# Fitting a nanobody to nucleoid-associated protein H0W96_08960

A leucine set among glycines marks this site on the bacterial nucleoid-associated protein H0W96_08960, and the starting nanobody gathers framework and CDR2 side chains around it. All structures and changes in binding described here come from computation, not measurement.

Target: MPQPNMNQMMQQVQKMQKDMMAAQEQLANETVSSSAGGGMVTVTVTGDLVVKDIKIDPQAIDPEDPELLQDMVLAAVNEAIRQAQEMAANKMGGLTGGLDLGGLGGLGLGM

Starting nanobody: EVQLVESGGGLVQPGGSLTLSCAASGFIVLLYVIAWYRQAPGKKRELVAGILPGGKTNYMDSVKGRFTISRDNAKNSVYLQMNSLRAEDTAVYYCARLDLEDLLTGGGAHWGQGTLVTVSS

Folding the sequences together gives this model.
Amino acid sequence: MPQPNMNQMMQQVQKMQKDMMAAQEQLANETVSSSAGGGMVTVTVTGDLVVKDIKIDPQAIDPEDPELLQDMVLAAVNEAIRQAQEMAANKMGGLTGGLDLGGLGGLGLGM
Amino acid sequence: EVQLVESGGGLVQPGGSLTLSCAASGFIVLLYVIAWYRQAPGKKRELVAGILPGGKTNYMDSVKGRFTISRDNAKNSVYLQMNSLRAEDTAVYYCARLDLEDLLTGGGAHWGQGTLVTVSS
């Protein structure tokens, strides 16, 4: 079984870095949306977990019952974040660029 | 600001177990390589275990089968479950975010302050 050498380790690190950066770039440009209240509140979140948009139908706004709107926003935000985390985990789930963290210790990462 | 705060260290007898926690803020742990390192008195800091953004894990040989690294994305936290502890596991344990770009340029990682694990009779 071939032993990793410095050039092979550096190529593996470079590949992992490239794959990670590409996945992060894709996630920043991908979004998921979730709605609550039958569509009264819609929240859009990027794959890197930035809330990008909140749309509230004016019919969801009842000054005499602010808790209903608060509940709808809470539900939509939490579900959009959950979906974005799932998308991010799936995108990152294929990162297998041959990086052996034990070998990184051999590169001096342990300081 | 990137912060990593370790907890869960303590005194334990050989054969015992501990769970270390690493609470992160200022970044999303699922997007980065997170690793546990340890440093015993008079020794260099060494890699113990790591978890990749995709969830793949790696361990140093001496802890395989005894230690488990895991991640909780909702809590933005990483854990190290340590079982069958031995005297040689005594060290300060550090949680780190590895910046793989810095590996190519000779840079470093973002470190927590560490948590002491003592395995003694």

Numbering runs sequentially along each chain, not by an antibody scheme. That leucine is target Leu101. Elsewhere, CDR1 lies against target Gln24, Asp48 and Leu49, while CDR3 follows the target helix from Met10 to Gln17. All mutations are in the binder, and each variant is made from the running best.

## Variant 1

The mutations are isoleucine 28 to threonine, glycine 54 to glutamine and glutamate 101 to glutamine. Ile28 rests on target Asp48 and Leu49, Gly54 grazes target Met92 and Gly93, and Glu101 meets target Gln17. Introduce these and what you get is no real shift in predicted binding, so the starting design stays.

Gln54 hydrogen-bonds to target Thr96 and Gln101 adds target Gln14, but Thr28 loses target Asp48. Gains and losses may cancel.

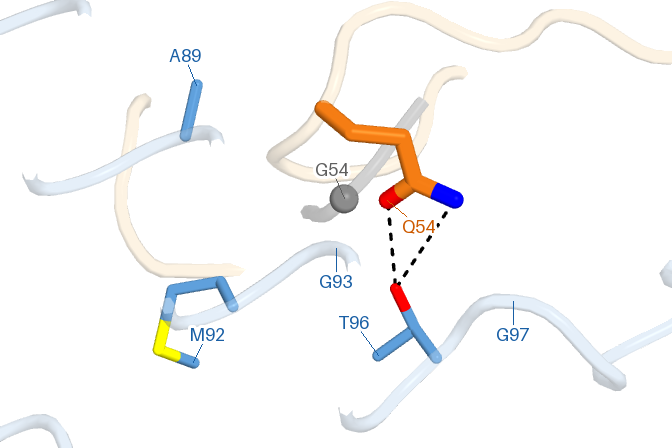
Glycine 54 to glutamine, old in gray and new in orange, with target Met92, Gly93 and Thr96 in blue. These views use one predicted model apiece and draw its polar contacts as dashes; the discussion ignores those that don't recur across predictions.

## Variant 2

This variant takes leucine 31 to isoleucine, leucine 104 to tyrosine and glycine 108 to arginine. Leu31 contacts target Gln24 and Met92, binder Leu104 covers target Met10, Val13 and Gln14, and Gly108 has no steady partner. Relative to the running best, it is predicted to bind far worse and is dropped.

No reliable pose emerges to explain why. Tyrosine may be too bulky against the helix, but any of the mutations could be responsible.

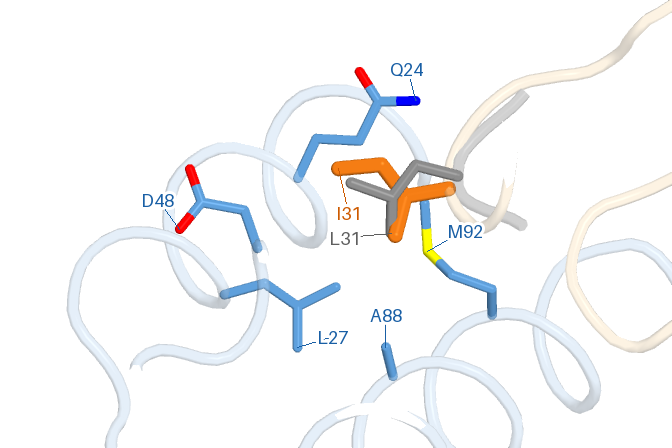
Leucine 31 to isoleucine, with target Gln24, Leu27 and Met92.

## Variant 3

Here valine 33 goes to isoleucine and threonine 105 to leucine. Val33 brushes target Met20 and Leu101, while Thr105 makes no lasting contact. Predicted affinity following these mutations, with the running best as reference, increases. Both carry forward.

Ile33 now presses on target Leu101, and Leu105 just reaches target Met10. Isoleucine's extra carbon plausibly fills a hydrophobic gap, though neither mutation is tested alone.

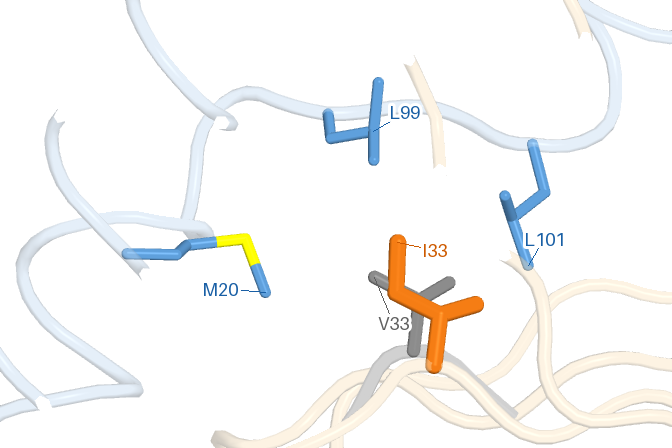
Valine 33 to isoleucine, with target Met20, Leu99 and Leu101.

## Variant 4

Threonine 57 to proline comes with glutamate 101 to leucine. Thr57 has no stable contact, and Glu101 now only skims target Gln14 and Gln17. Here's my read on the pair: a predicted gain in affinity, making this the running best.

Binder Leu101 settles against target Gln14, while Pro57 stays off the target. Leucine may suit the helix's carbon-rich surface better than a charge does, and proline may stiffen CDR2.

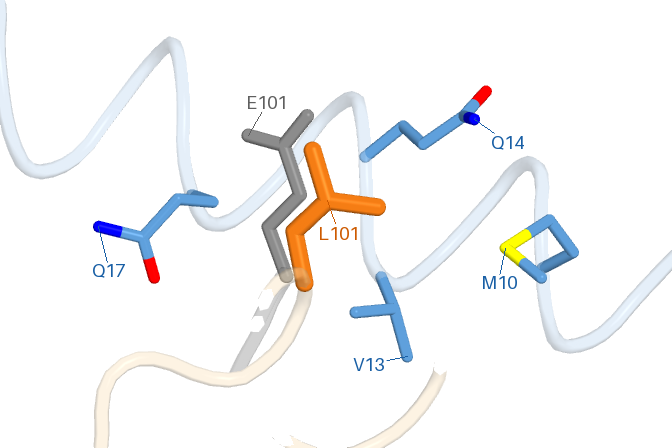
Glutamate 101 to leucine, with target Val13, Gln14 and Gln17.

## Variant 5

The mutations are tyrosine 32 to isoleucine and leucine 100 to asparagine. Tyr32 leans on target Gln24. Leu100 sits among target Val13, Met16 and Leu99, its backbone hydrogen-bonded to target Gln17. Once both are introduced, the modelled interaction weakens sharply, and neither is kept.

Ile32 loses its hold, and Asn100 merely grazes target Gln17. A polar amide probably cannot replace leucine in this greasy patch, though losing the tyrosine ring may also matter.

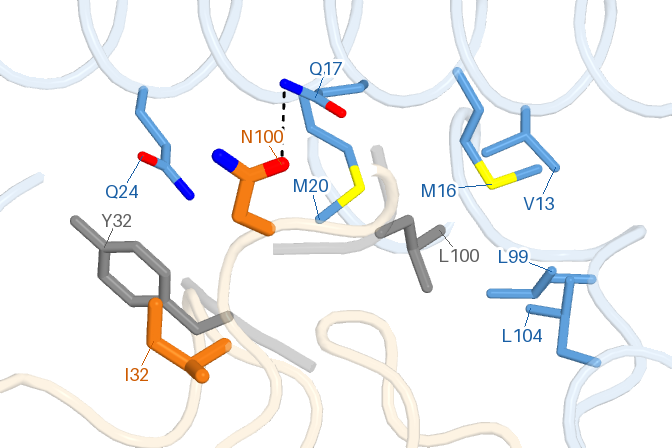
Leucine 100 to asparagine and tyrosine 32 to isoleucine, with target Val13, Met16, Gln17 and Gln24.

## Variant 6

This variant takes proline 53 to serine and leucine 100 to tyrosine. Pro53 lies on target Met92 and Thr96, and Leu100 on target Val13, Met16 and Leu99. After these mutations, the binder is expected to hold the target far more loosely than the running best does. Both are discarded.

The complex cannot be placed with confidence. Tyrosine may overfill leucine's space, or serine may give up proline's rigidity and nonpolar surface.

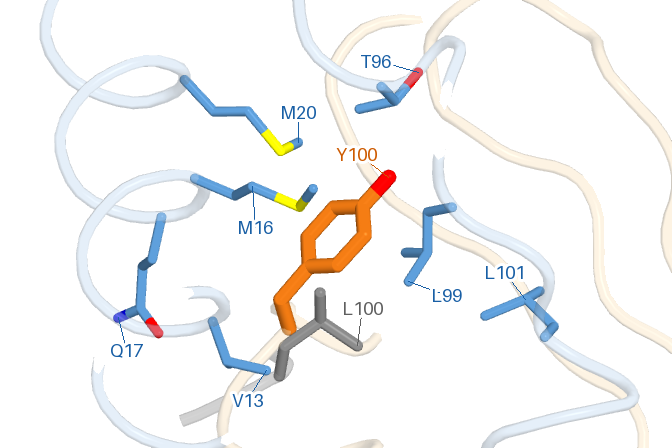
Leucine 100 to tyrosine, with target Val13, Met16 and Leu99.

## Variant 7

Glycine 50 goes to serine and lysine 56 to phenylalanine. Gly50 lightly touches target Leu101, and Lys56 hydrogen-bonds to the backbone of target Gly97. Introduce the pair and what you get is a decline in predicted binding, so the running best stands.

Phe56 cannot make that bond, and binder Ile33 and Leu47 come away from target Leu101. Serine may crowd that leucine's seat.

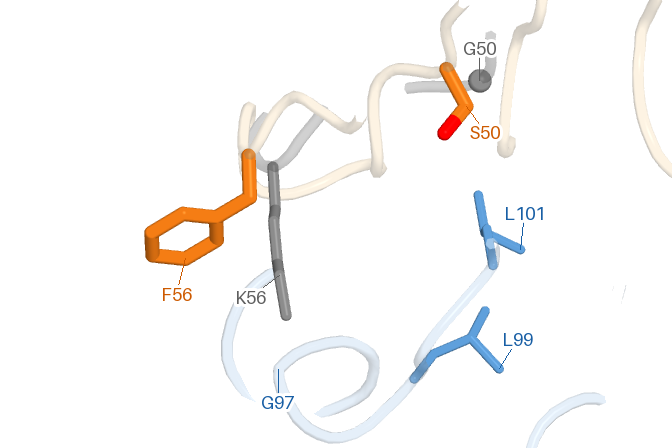
Lysine 56 to phenylalanine and glycine 50 to serine, with target Gly97, Leu99 and Leu101.

## Variant 8

Leucine 100 to valine accompanies leucine 101 to alanine. The first leucine contacts target Val13, Met16, Gln17 and Leu99, and the second target Gln14. Relative to the running best, this variant is predicted to bind worse and is set aside.

Val100 keeps the backbone bond to target Gln17 but loses target Met16 and Leu99, and Ala101 leaves target Gln14. Both side chains remain hydrophobic, so lost reach is the likely cost.

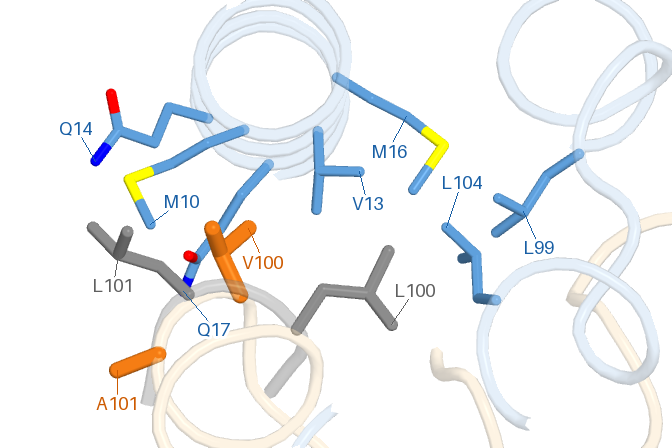
Leucine 100 to valine and leucine 101 to alanine, with target Gln14, Met16 and Leu99.

## Variant 9

The mutations are leucine 104 to valine and glycine 107 to serine. Binder Leu104 meets target Met10, Val13 and Leu109, while Gly107 brushes target Met111. Computed affinity following these mutations is roughly maintained, and the running best is unchanged.

Val104 keeps those partners and adds target Leu104, while Ser107 remains marginal. This position appears to tolerate a smaller aliphatic side chain.

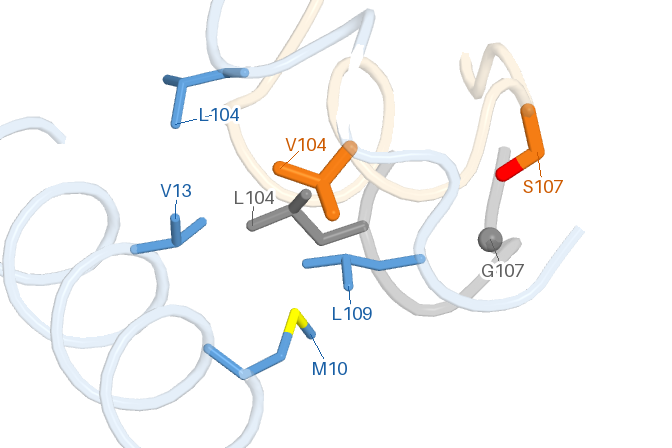
Leucine 104 to valine and glycine 107 to serine, the old binder overlaid on the new pose, with target Met10, Val13, Leu104 and Leu109.

## Variant 10

Here isoleucine 28 goes to proline and glycine 107 to glutamate. Ile28 rests on target Asp48 and Leu49, and Gly107 skims target Met111. My read on these mutations is a predicted loss in affinity, so the variant is dropped.

Pro28 keeps only a faint touch on its partners, and Glu107 finds none, although binder Leu31 gains target Asp48. Either thinner packing or a charge near methionine could account for the loss.

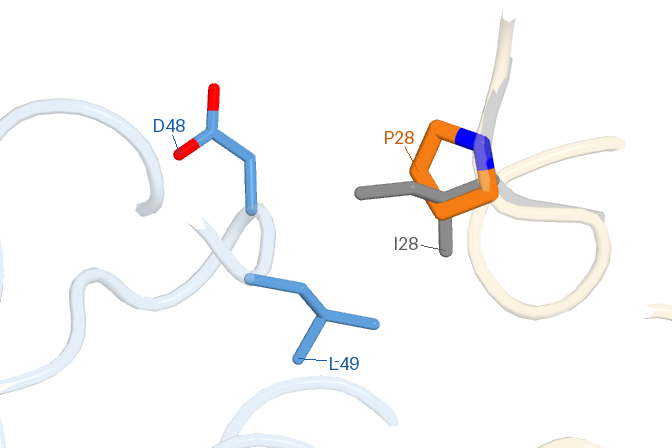
Isoleucine 28 to proline, with target Asp48 and Leu49.

## Variant 11

This variant combines isoleucine 28 to proline, leucine 104 to valine and alanine 109 to lysine. Ile28 contacts target Asp48 and Leu49, binder Leu104 contacts target Met10, Val13 and Leu109, and Ala109 has no steady partner. Once these are introduced, the modelled interaction strengthens. All three carry forward.

Pro28 again touches lightly, and Val104 lies on target Val13 and Leu104. Binder Leu30, Leu31 and Asp99 gain target Leu49, Asp48 and Gln17, respectively. Lys109 is the only mutation not tried before, but it makes no lasting contact and is not isolated, so the credit stays shared.

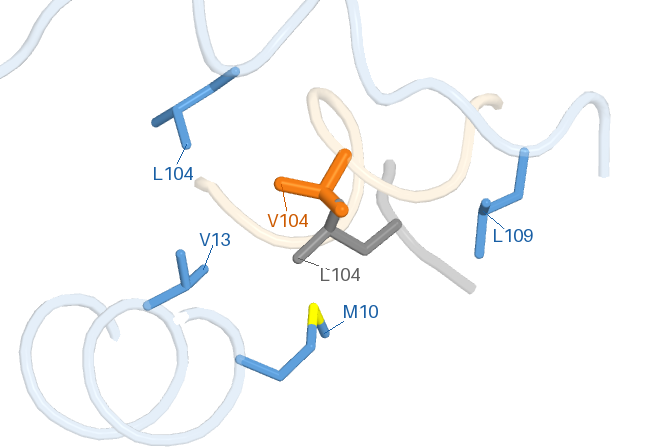
Leucine 104 to valine, with target Val13 and Leu104.

## Variant 12

The mutations are proline 28 to threonine, asparagine 58 to phenylalanine and valine 104 to leucine. Pro28 grazes target Asp48 and Leu49, Asn58 lies against target Leu101 and hydrogen-bonds to its backbone, and Val104 meets target Val13 and Leu104. After these mutations, the binder is expected to grip more loosely than the running best does, and none is kept.

Phe58 retains the contact but not the bond, and binder Ile33 and Leu47 lose target Leu101. The ring may disrupt this cluster, though the other mutations could contribute.

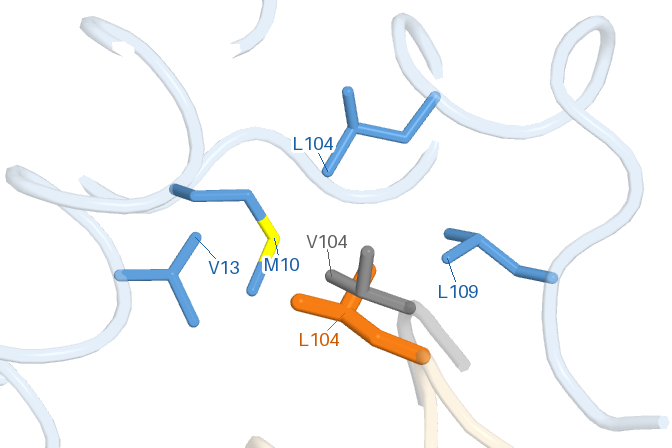
Valine 104 to leucine, with target Val13 and Leu104.

## Variant 13

Leucine 105 goes to threonine and lysine 109 to histidine. Leu105 leans on target Leu109, while Lys109 has no stable contact. Introduce both and what you get is essentially no shift in predicted binding, so the running best stays.

Thr105 only brushes target Met10, Leu109 and Gly110, and His109 remains off the target. A new contact between binder Leu52 and target Thr96 may offset the lost packing.

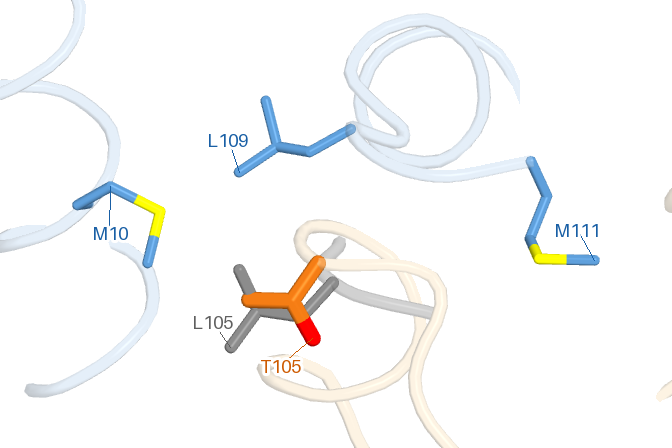
Leucine 105 to threonine, with target Met10, Leu109 and Met111.

## Variant 14

Leucine 105 to threonine now comes with lysine 109 to alanine. As before, Leu105 contacts target Leu109 and Lys109 has no steady partner. Relative to the running best, this pair is predicted to bind worse and is discarded.

Thr105 rests on target Met10, and Ala109 makes no lasting contact. Only position 109 separates this from variant 13, which suggests that histidine serves better there than alanine. Direct contacts do not explain why.

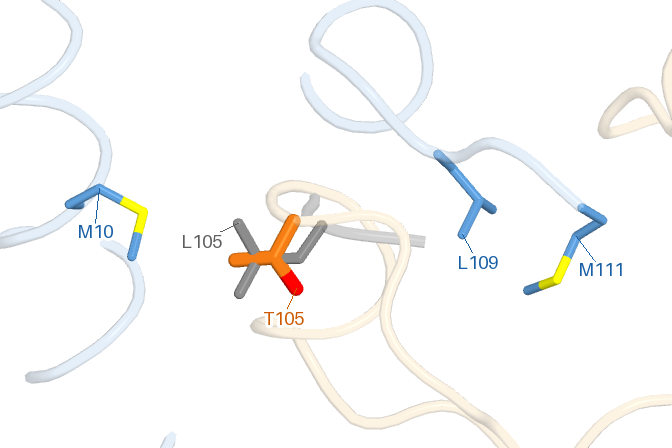
Leucine 105 to threonine, with target Met10, Leu109 and Met111.

## Variant 15

The mutations are aspartate 102 to glutamate and glycine 108 to isoleucine. Neither old residue steadily touches the target. Predicted affinity following the pair, with the running best as reference, increases. Both carry forward.

The new residues also stay off the target, but binder Leu31, Asn73 and Leu98 gain packing against target Gln24, Leu49 and Leu101, respectively. The effect seems indirect, perhaps through the shape of CDR3.

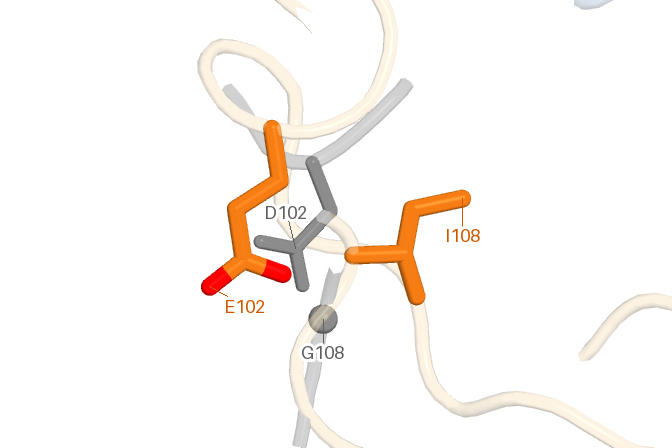
Aspartate 102 to glutamate and glycine 108 to isoleucine, with no target residue near enough to draw.

## Variant 16

Here leucine 31 goes to threonine and aspartate 99 to glutamine. Leu31 lies against target Gln24, Leu27 and Asp48, its backbone bonded to that glutamine, while Asp99 hydrogen-bonds to target Gln17. Here's my read on the pair: a predicted loss in affinity, leaving the running best in place.

Thr31 keeps the backbone bond but trades its packing partners for target Met92. Gln99 still touches target Gln17 without bonding to it. Either loss may outweigh the contacts that binder Leu101 gains with that residue.

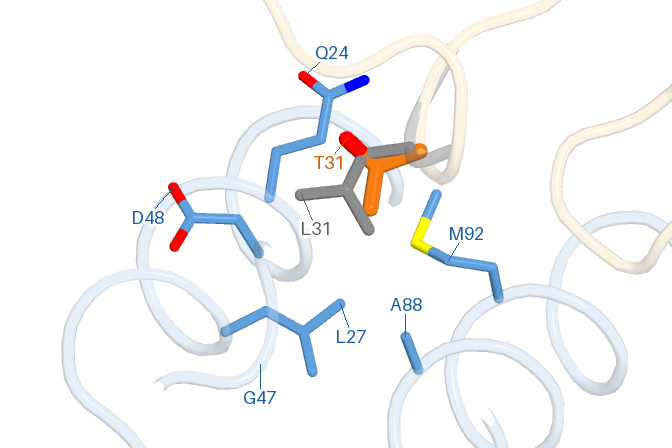
Leucine 31 to threonine, with target Gln24, Leu27, Asp48 and Met92.

## What this target wants

The best design overall is variant 15, which also carries the mutations of variants 3, 4 and 11. It is predicted to bind far better than the start, with a confidently modelled interface.

Final nanobody: EVQLVESGGGLVQPGGSLTLSCAASGFPVLLYIIAWYRQAPGKKRELVAGILPGGKPNYMDSVKGRFTISRDNAKNSVYLQMNSLRAEDTAVYYCARLDLLELVLGGIKHWGQGTLVTVSS

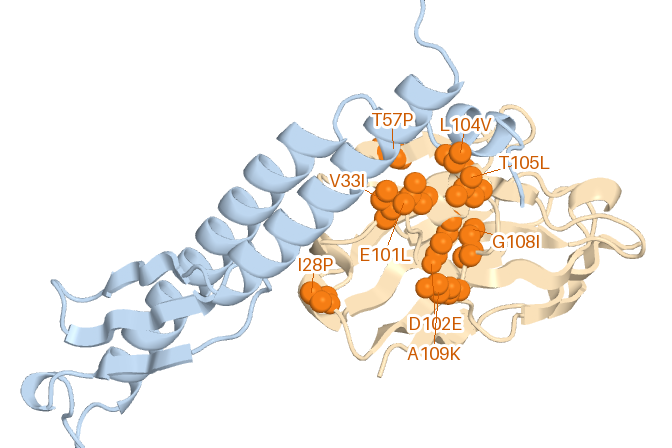
The final complex, with the target in pale blue, the binder in pale orange and side chains that differ from the start as orange spheres.

Because mutations come in groups, preferences at single positions are inferences. Around target Leu101, the predictions favor an aliphatic seat of binder Ile33, Leu47, Leu52 and Leu98, with Gly50 leaving room and Lys56 and Asn58 bonding to the target backbone.

Along the target helix, they favor leucine at binder positions 100 and 101, valine or leucine at 104, and Asp99 facing target Gln17. Leucine suits position 105, though threonine is tolerated alongside His109. Binder Leu31 and Tyr32 cover target Gln24, and binder Pro53 covers target Met92. Binder Pro57, Glu102, Ile108 and Lys109 accompany predicted gains without steady contacts.

The predictions argue against variants that put a polar, shorter or aromatic residue at binder position 100, a β-branched residue at 31, or an aromatic ring at 56, 58 or 104. They favor closely fitted aliphatic side chains, with the neighboring hydrogen bonds left intact.